Scientist: The target is Polymerase nucleotidyl transferase domain-containing protein: MTKPRKTLERDIQRMVSRIVRRFRPERVILFGSHARGEGGPDSDVDLLVVMPVSGTKREKQLEVRRVLRGIRVPVDIIVTTPEDFEWRREVVGTIEYPAVKEGRLMYARA

The starting minibinder is: MVREIVAHFHDLTPESQPRHRRLVRELIRQVGAREAARQLKRQARREHPALARYLGVAIDALVALLAAQ

A model of the two together, with the target as the first chain:
């Protein structure tokens, strides 16, 4: 009768699956409180999506959010390009640095 | 200065990094690391509400690094 953790994990997996099917990213990393096992039901799911971007990162982030409509879990999407990801993952003071250090790799292209 | 520091967190490049770090060090010198992080996170929430939590993590990490130097 409680809202189970399995439902949240299932919804996170649904998010990742939709992103992967639509955008075919290089990686999807779960980060933030849910990656650390500290997330509550009201905490946002934080996803870093690594993929090429032909317009702006903000426009691409909106496209990703649209694919996730209908999943009733608060989500924040950060999109980064493979080039930016490779540099920023090594730089303290970027979002990518802690996402790699503390995050869960949810998807990686083979 | 606080506004300028926050503006560069989400678009940091190799070219802008040295100036960005100099500004953060100066803020730490002026108000201390704990207050510097608080001011930067408050500004991040104001300027970039959708990114505020991610910027908060980045801010805490950078301030901790530079304060230890």
């Amino acid at each position: 009768m409680t809202k189970p953790r399995k439902t949240l994990e299932r919804d996170i997996q649904r998010m990742v699956s939709r992103i992967v099917r639509r955008f075919r990213p290089e990686r999807v990393i779960l980060f933030g409180s849910h990656a650390r096992g500290e997330g509550g039901p009201d905490s946002d799911v934080d996803l870093l999506v690594v993929m090429p971007v032909s317009g702006t990162k903000r426009e691409k982030q909106l496209e990703v959010r649209r694919v996730l409509r209908g999943i009733r879990v608060p989500v924040d999407i950060i999109v980064t390009t493979p080039e930016d990801f490779e540099w920023r993952r090594e730089v303290v003071g970027t979002i990518e640095y802690p996402a790699v250090k503390e995050g869960r790799l949810m998807y990686a292209r083979a | 200065m606080v506004r300028e520091i926050v503006a560069h967190f989400h678009d940091l490049t190799p070219e802008s990094q040295p100036r960005h770090r100099r500004l953060v060090r100066e803020l730490i010198r002026q108000v201390g690391a704990r207050e510097a992080a608080r001011q930067l996170k408050r500004q991040a929430r104001r300027e970039h509400p959708a990114l505020a939590r991610y910027l908060g993590v980045a801010i805490d990490a950078l301030v901790a690094l530079l304060a230890a130097q």

Colleague: Every structure and binding outcome here comes from prediction, not measurement.

Scientist: What does A50D do in the binder?

Colleague: A50 sits in a loop and only grazes the target's D76. Predicted binding is stronger with the mutation. The aspartate forms a salt bridge with the target's R58, a charge pairing that alanine cannot offer and the likely source of the gain. This mutant becomes the parent sequence.

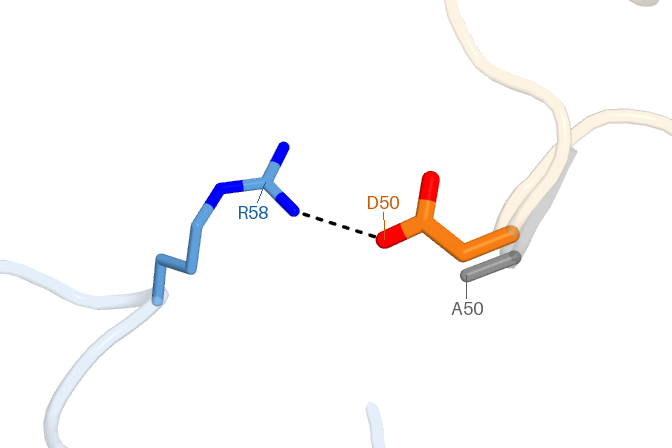
A50D beside the target's R58, with the old side chain in gray, the new one in orange and target residues in blue. These views use one predicted model apiece and draw its polar contacts as dashes; the discussion ignores those that don't recur across predictions.

Scientist: And L65A, in the binder's fourth helix?

Colleague: L65 rests against the target's V92. The mutant underperforms in silico, so leucine stays. Alanine hardly reaches V92, and the binder's R21 loses its hydrogen bond to the V92 backbone. The longer hydrophobic side chain probably helps seat this target loop.

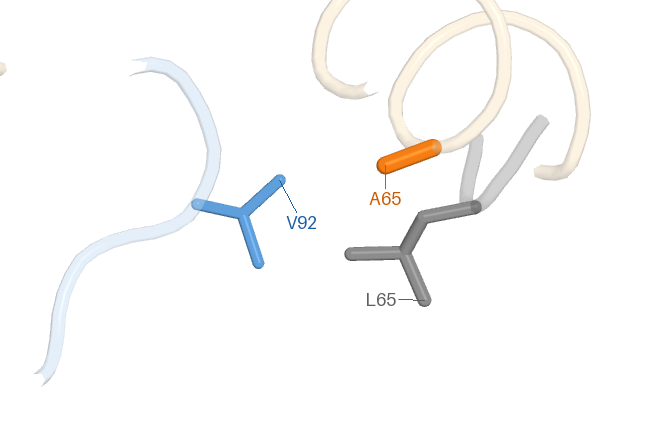
L65A next to the target's V92.

Scientist: What about L12P?

Colleague: L12, in a binder loop, lies against the target's W87 and makes a backbone hydrogen bond to its R88. Predicted binding is much stronger, and L12P joins the parent sequence. Proline keeps both interactions and adds packing against the target's R88 and T94, while the binder's D11 gains a salt bridge to R88. Its ring restricts the backbone, which may hold the loop in a shape that fits this surface.

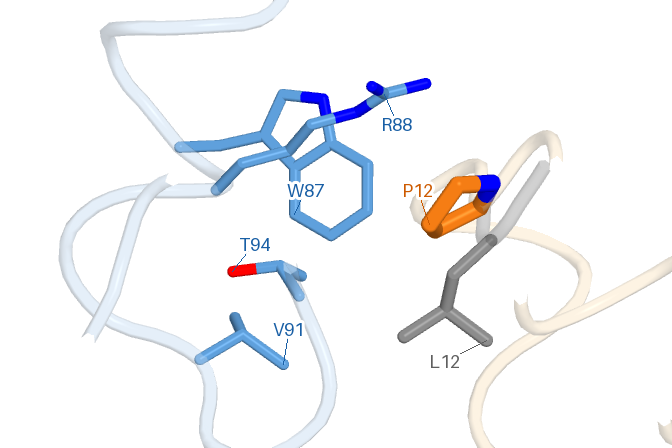
L12P with the target's W87, R88, V91 and T94.

Scientist: How does P14L compare with that parent sequence?

Colleague: P14, in the binder's second helix, also leans on the target's W87. By the model, the mutant is far less likely to bind, and it is dropped. It has no reliable bound structure, so contacts cannot explain the result. Proline's compactness or rigidity may matter here.

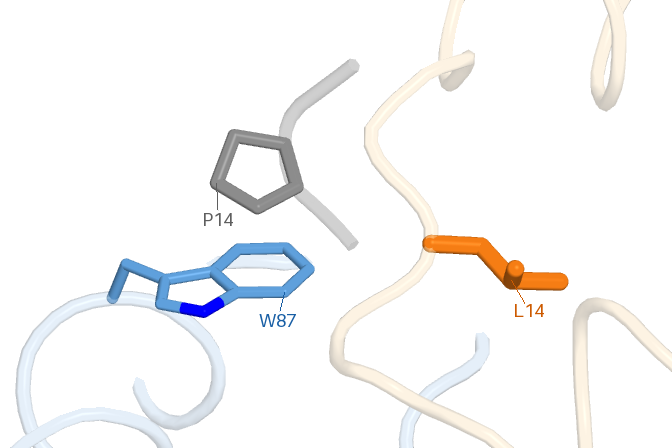
P14L laid onto the parent's pose, beside the target's W87.

Scientist: What happens with D11Y+Q17W?

Colleague: The binder's loop residue D11 pairs with the target's R88, and Q17, in the second helix, contacts the target's W87. Predicted binding is much weaker, so neither mutation is kept. The model cannot place this mutant with confidence. Losing the charge pair or crowding the surface with two aromatic side chains could be responsible, but their effects cannot be separated.

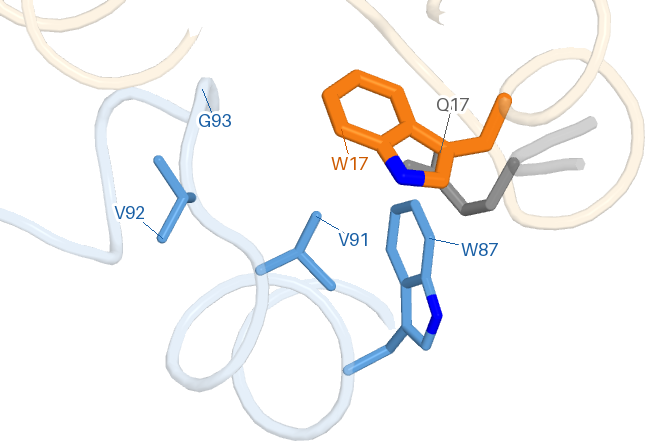
Q17W with the target's W87, V91, V92 and G93.

Scientist: And P14F, with an aromatic ring where proline meets the target's W87?

Colleague: It underperforms by a wide margin in silico, again without a dependable pose. Both leucine and phenylalanine fare poorly, which suggests that hydrophobic bulk cannot replace proline's shape. The parent sequence keeps P14.

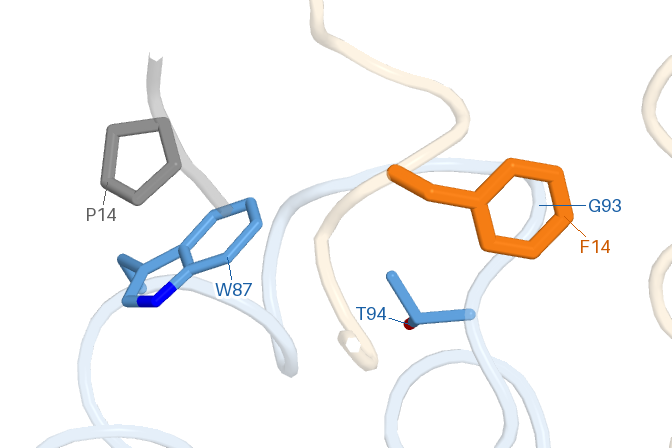
P14F laid onto the parent's pose, with the target's W87, G93 and T94.

Scientist: What does T13Y do?

Colleague: T13 lies in the binder loop between the two prolines and just brushes the target's W87. Predicted binding is far weaker, so threonine stays. Tyrosine makes no more of that contact, while the binder's P12 loses its packing on W87 and its R53 loses the salt bridge to the target's D44. The larger residue may disturb the loop and shift how the binder sits.

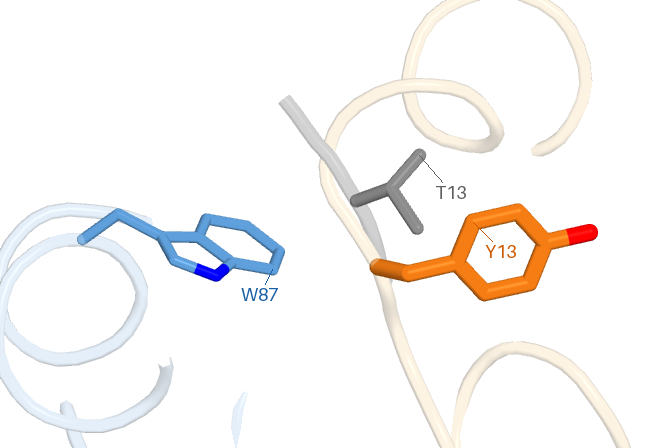
T13Y near the target's W87.

Scientist: How about Y54H+A61N, both in the fourth helix?

Colleague: Y54 nestles among the target's F31, D46, D76, I78 and I95, hydrogen bonding to both aspartates, while A61 skims the target's V92. The pair outperforms the parent sequence in silico, and both mutations are carried forward. Histidine keeps those contacts except the ones to D76, asparagine lightly touches the target's V92 and P98, and the binder's L62 now settles on V92. A smaller ring that still hydrogen bonds may let the helix sit better, though neither mutation can be credited alone.

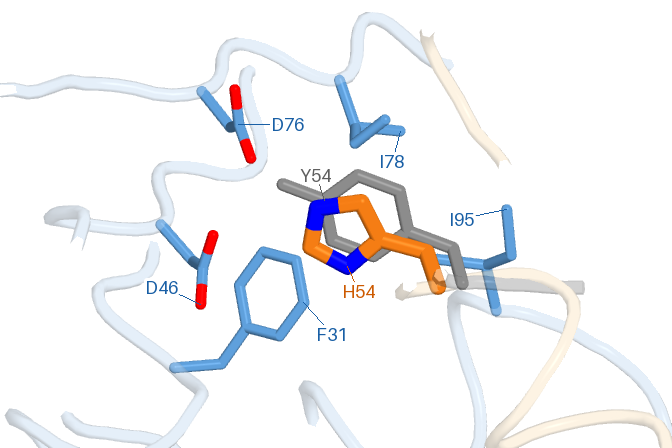
Y54H among the target's F31, D46, D76, I78 and I95.

Scientist: And V57M+A58Q, in the same helix?

Colleague: V57 meets the target's P98, and A58 lies against its G93 and T94. This mutant is much less likely to bind, by the model, and is set aside. Methionine finds no lasting contact. Glutamine touches the target's G93, T94 and I95, but the binder's L55 comes away from I95. Longer side chains probably fit poorly where the helix runs so close to the target, though either mutation could be the cause.

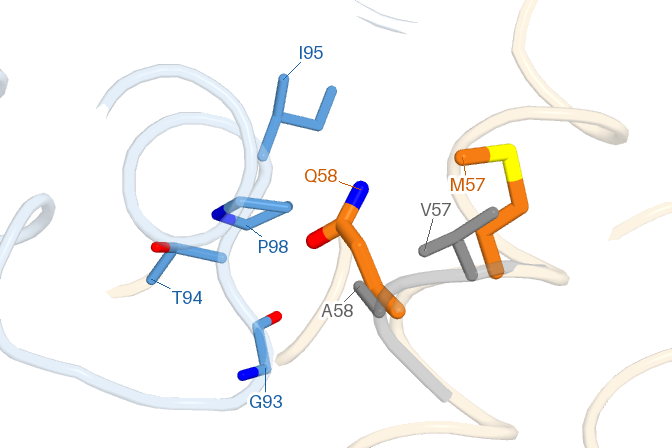
V57M+A58Q with the target's G93, T94, I95 and P98.

Scientist: What comes of R53A+L62H?

Colleague: From the fourth helix, R53 forms salt bridges with the target's D44, D46 and D76, and L62 covers the target's V92. Predicted binding is weaker, leaving the parent sequence as it is. Alanine loses the acidic cluster, histidine contacts the target's G93 instead of V92, and the binder's R21 loses its hydrogen bond to V92. Removing the positive charge is a plausible cause, but replacing the leucine may contribute too.

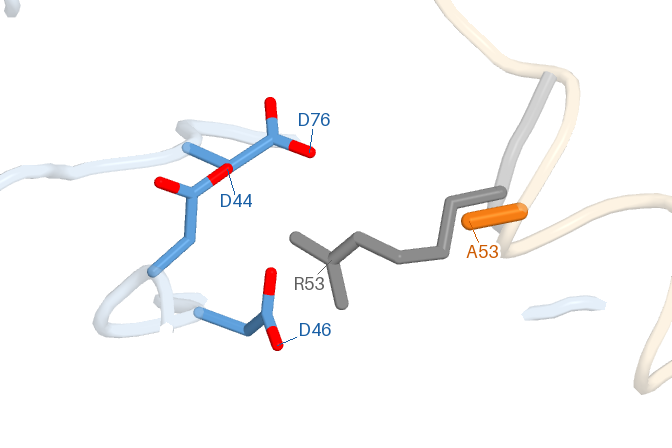
R53A facing the target's D44, D46 and D76.

Scientist: What about F9D, in the first helix?

Colleague: F9 lies against the target's G93. The model rates the mutant less likely to bind, so phenylalanine remains. Aspartate scarcely reaches G93, and the binder's V57 and L62 lose their packing on the target's P98 and V92, respectively. Glycine leaves backbone exposed, which a broad ring probably covers better than a short, charged group.

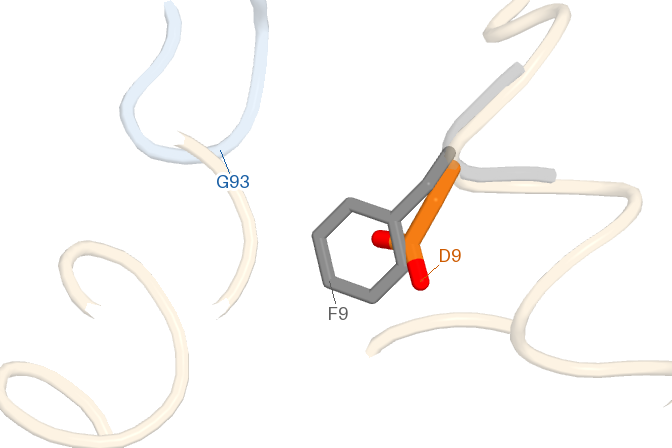
F9D beside the target's G93.

Scientist: How does N61Y fare?

Colleague: N61 has only glancing contact with the target's V92 and P98. Predicted binding is about the same, and the parent sequence keeps asparagine. Tyrosine reaches the target's Y97, P98, K101 and E102, with a hydrogen bond to E102. The binder's L62 also picks up the target's G93, but P12 loses its packing on the target's W87. The gains and the loss may cancel.

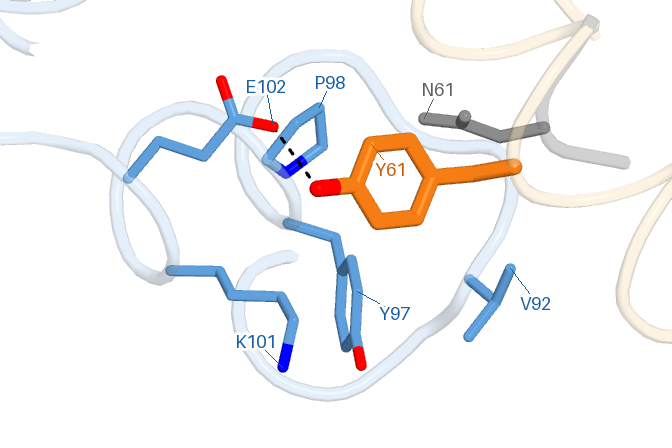
N61Y with the target's V92, Y97, P98, K101 and E102.

Scientist: And Q17F, where glutamine rests on the target's W87?

Colleague: That mutant underperforms in silico and is not kept. Phenylalanine contacts the target's W87, V91 and G93, but the binder's P12 loses the target's T94, and R21 and L62 lose their hold on the target's V92. The binder's D11 gains a salt bridge to the target's K57 while approaching its like-charged D84. The ring seems to make room at its neighbors' expense, which would also fit the double mutant containing Q17W.

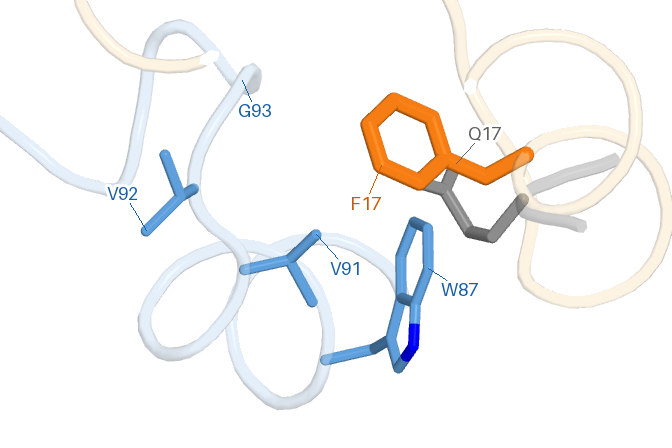
Q17F with the target's W87, V91, V92 and G93.

Scientist: What does P12W+T13I do to the binder's loop?

Colleague: P12 fits against the target's W87, R88 and T94, and T13 grazes W87. Predicted binding is far weaker, so both original residues stay. No trustworthy pose emerges to explain it. Losing proline's constraint on the loop is one possibility, but the isoleucine could also matter.

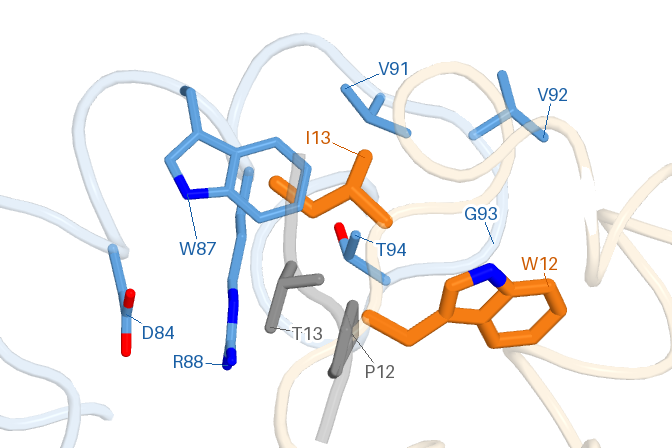
P12W+T13I laid onto the parent's pose, with target residues including W87, R88 and T94.

Scientist: What about Q30E?

Colleague: Q30, in the binder's second helix, has no persistent contact with the target. The mutant performs on a par with the parent sequence in silico and is not adopted. Glutamate finds no partner either, probably because the position lies away from the interface.

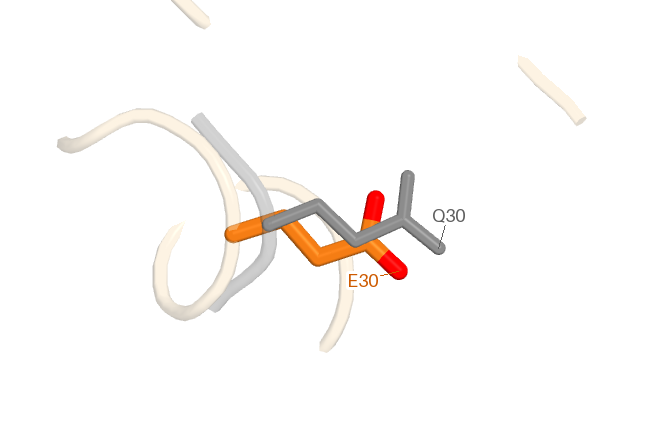
Q30E, with no target residue close enough to be drawn.

Scientist: And P12W+H54S?

Colleague: P12 sits on the target's W87, R88 and T94, while H54 contacts its F31, D46, I78 and I95. By the model, this mutant is far less likely to bind, and it is dropped. Tryptophan keeps the backbone hydrogen bond to R88 but moves onto the target's V91 and G93, and serine retains only I95. The binder's D11 and Q17 lose R88 and W87, respectively, although its H10 gains a backbone hydrogen bond to R88 and its R53 packs against the target's D44. Both patches appear disrupted, so neither mutation can take the blame alone.

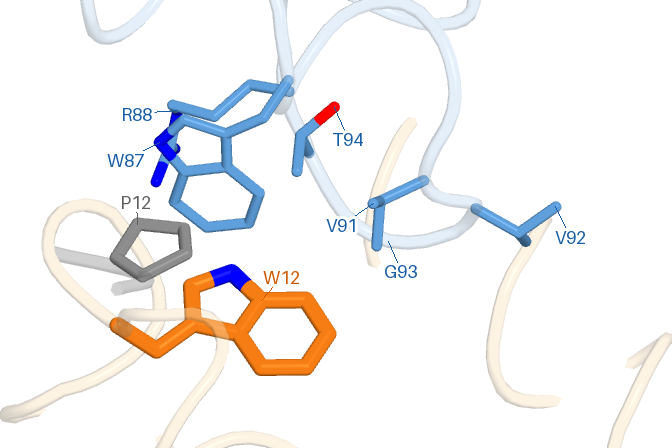
P12W with the target's W87, R88, V91, V92, G93 and T94.

Scientist: Which sequence ranks highest overall?

Colleague: The one carrying L12P+A50D+Y54H+A61N, whose predicted binding is much stronger than the starting minibinder's: MVREIVAHFHDPTPESQPRHRRLVRELIRQVGAREAARQLKRQARREHPDLARHLGVAIDNLVALLAAQ

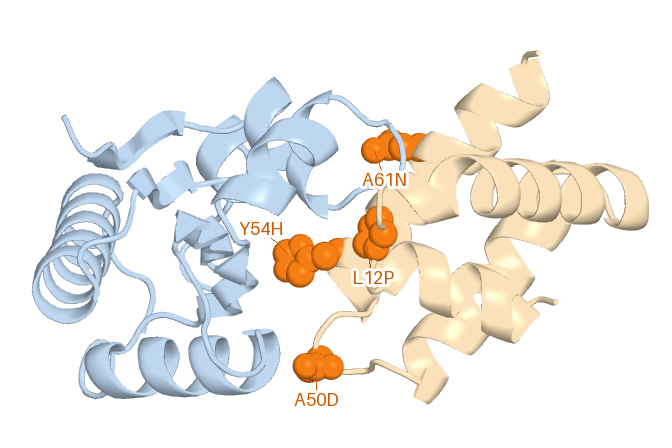
The final complex, with the target in pale blue, the binder in pale orange and side chains that differ from the start as orange spheres.

Scientist: So what does this target want from a binder?

Colleague: Around the target's W87 and R88, the predictions favor binder prolines at 12 and 14, alongside D11, T13 and Q17. They also favor complementary charges, with the binder's D50 facing the target's R58 and, less certainly, R53 facing the acidic cluster. At binder position 54, a ring that can hydrogen bond appears to suit the mixed surface around the target's F31, D46 and I78.

Along the target's stretch from V92 to P98, they favor hydrophobic cover from the binder's F9, L55, L62 and L65, compact residues at 57 and 58, and R21's hydrogen bond to the target backbone. Binder positions 30 and 61 tolerate the substitutions tried. The predictions argue against bulky replacements at 12 to 14 and 17, against shortening F9 or L65, and against adding contacts at the cost of those around the target's W87 and V92.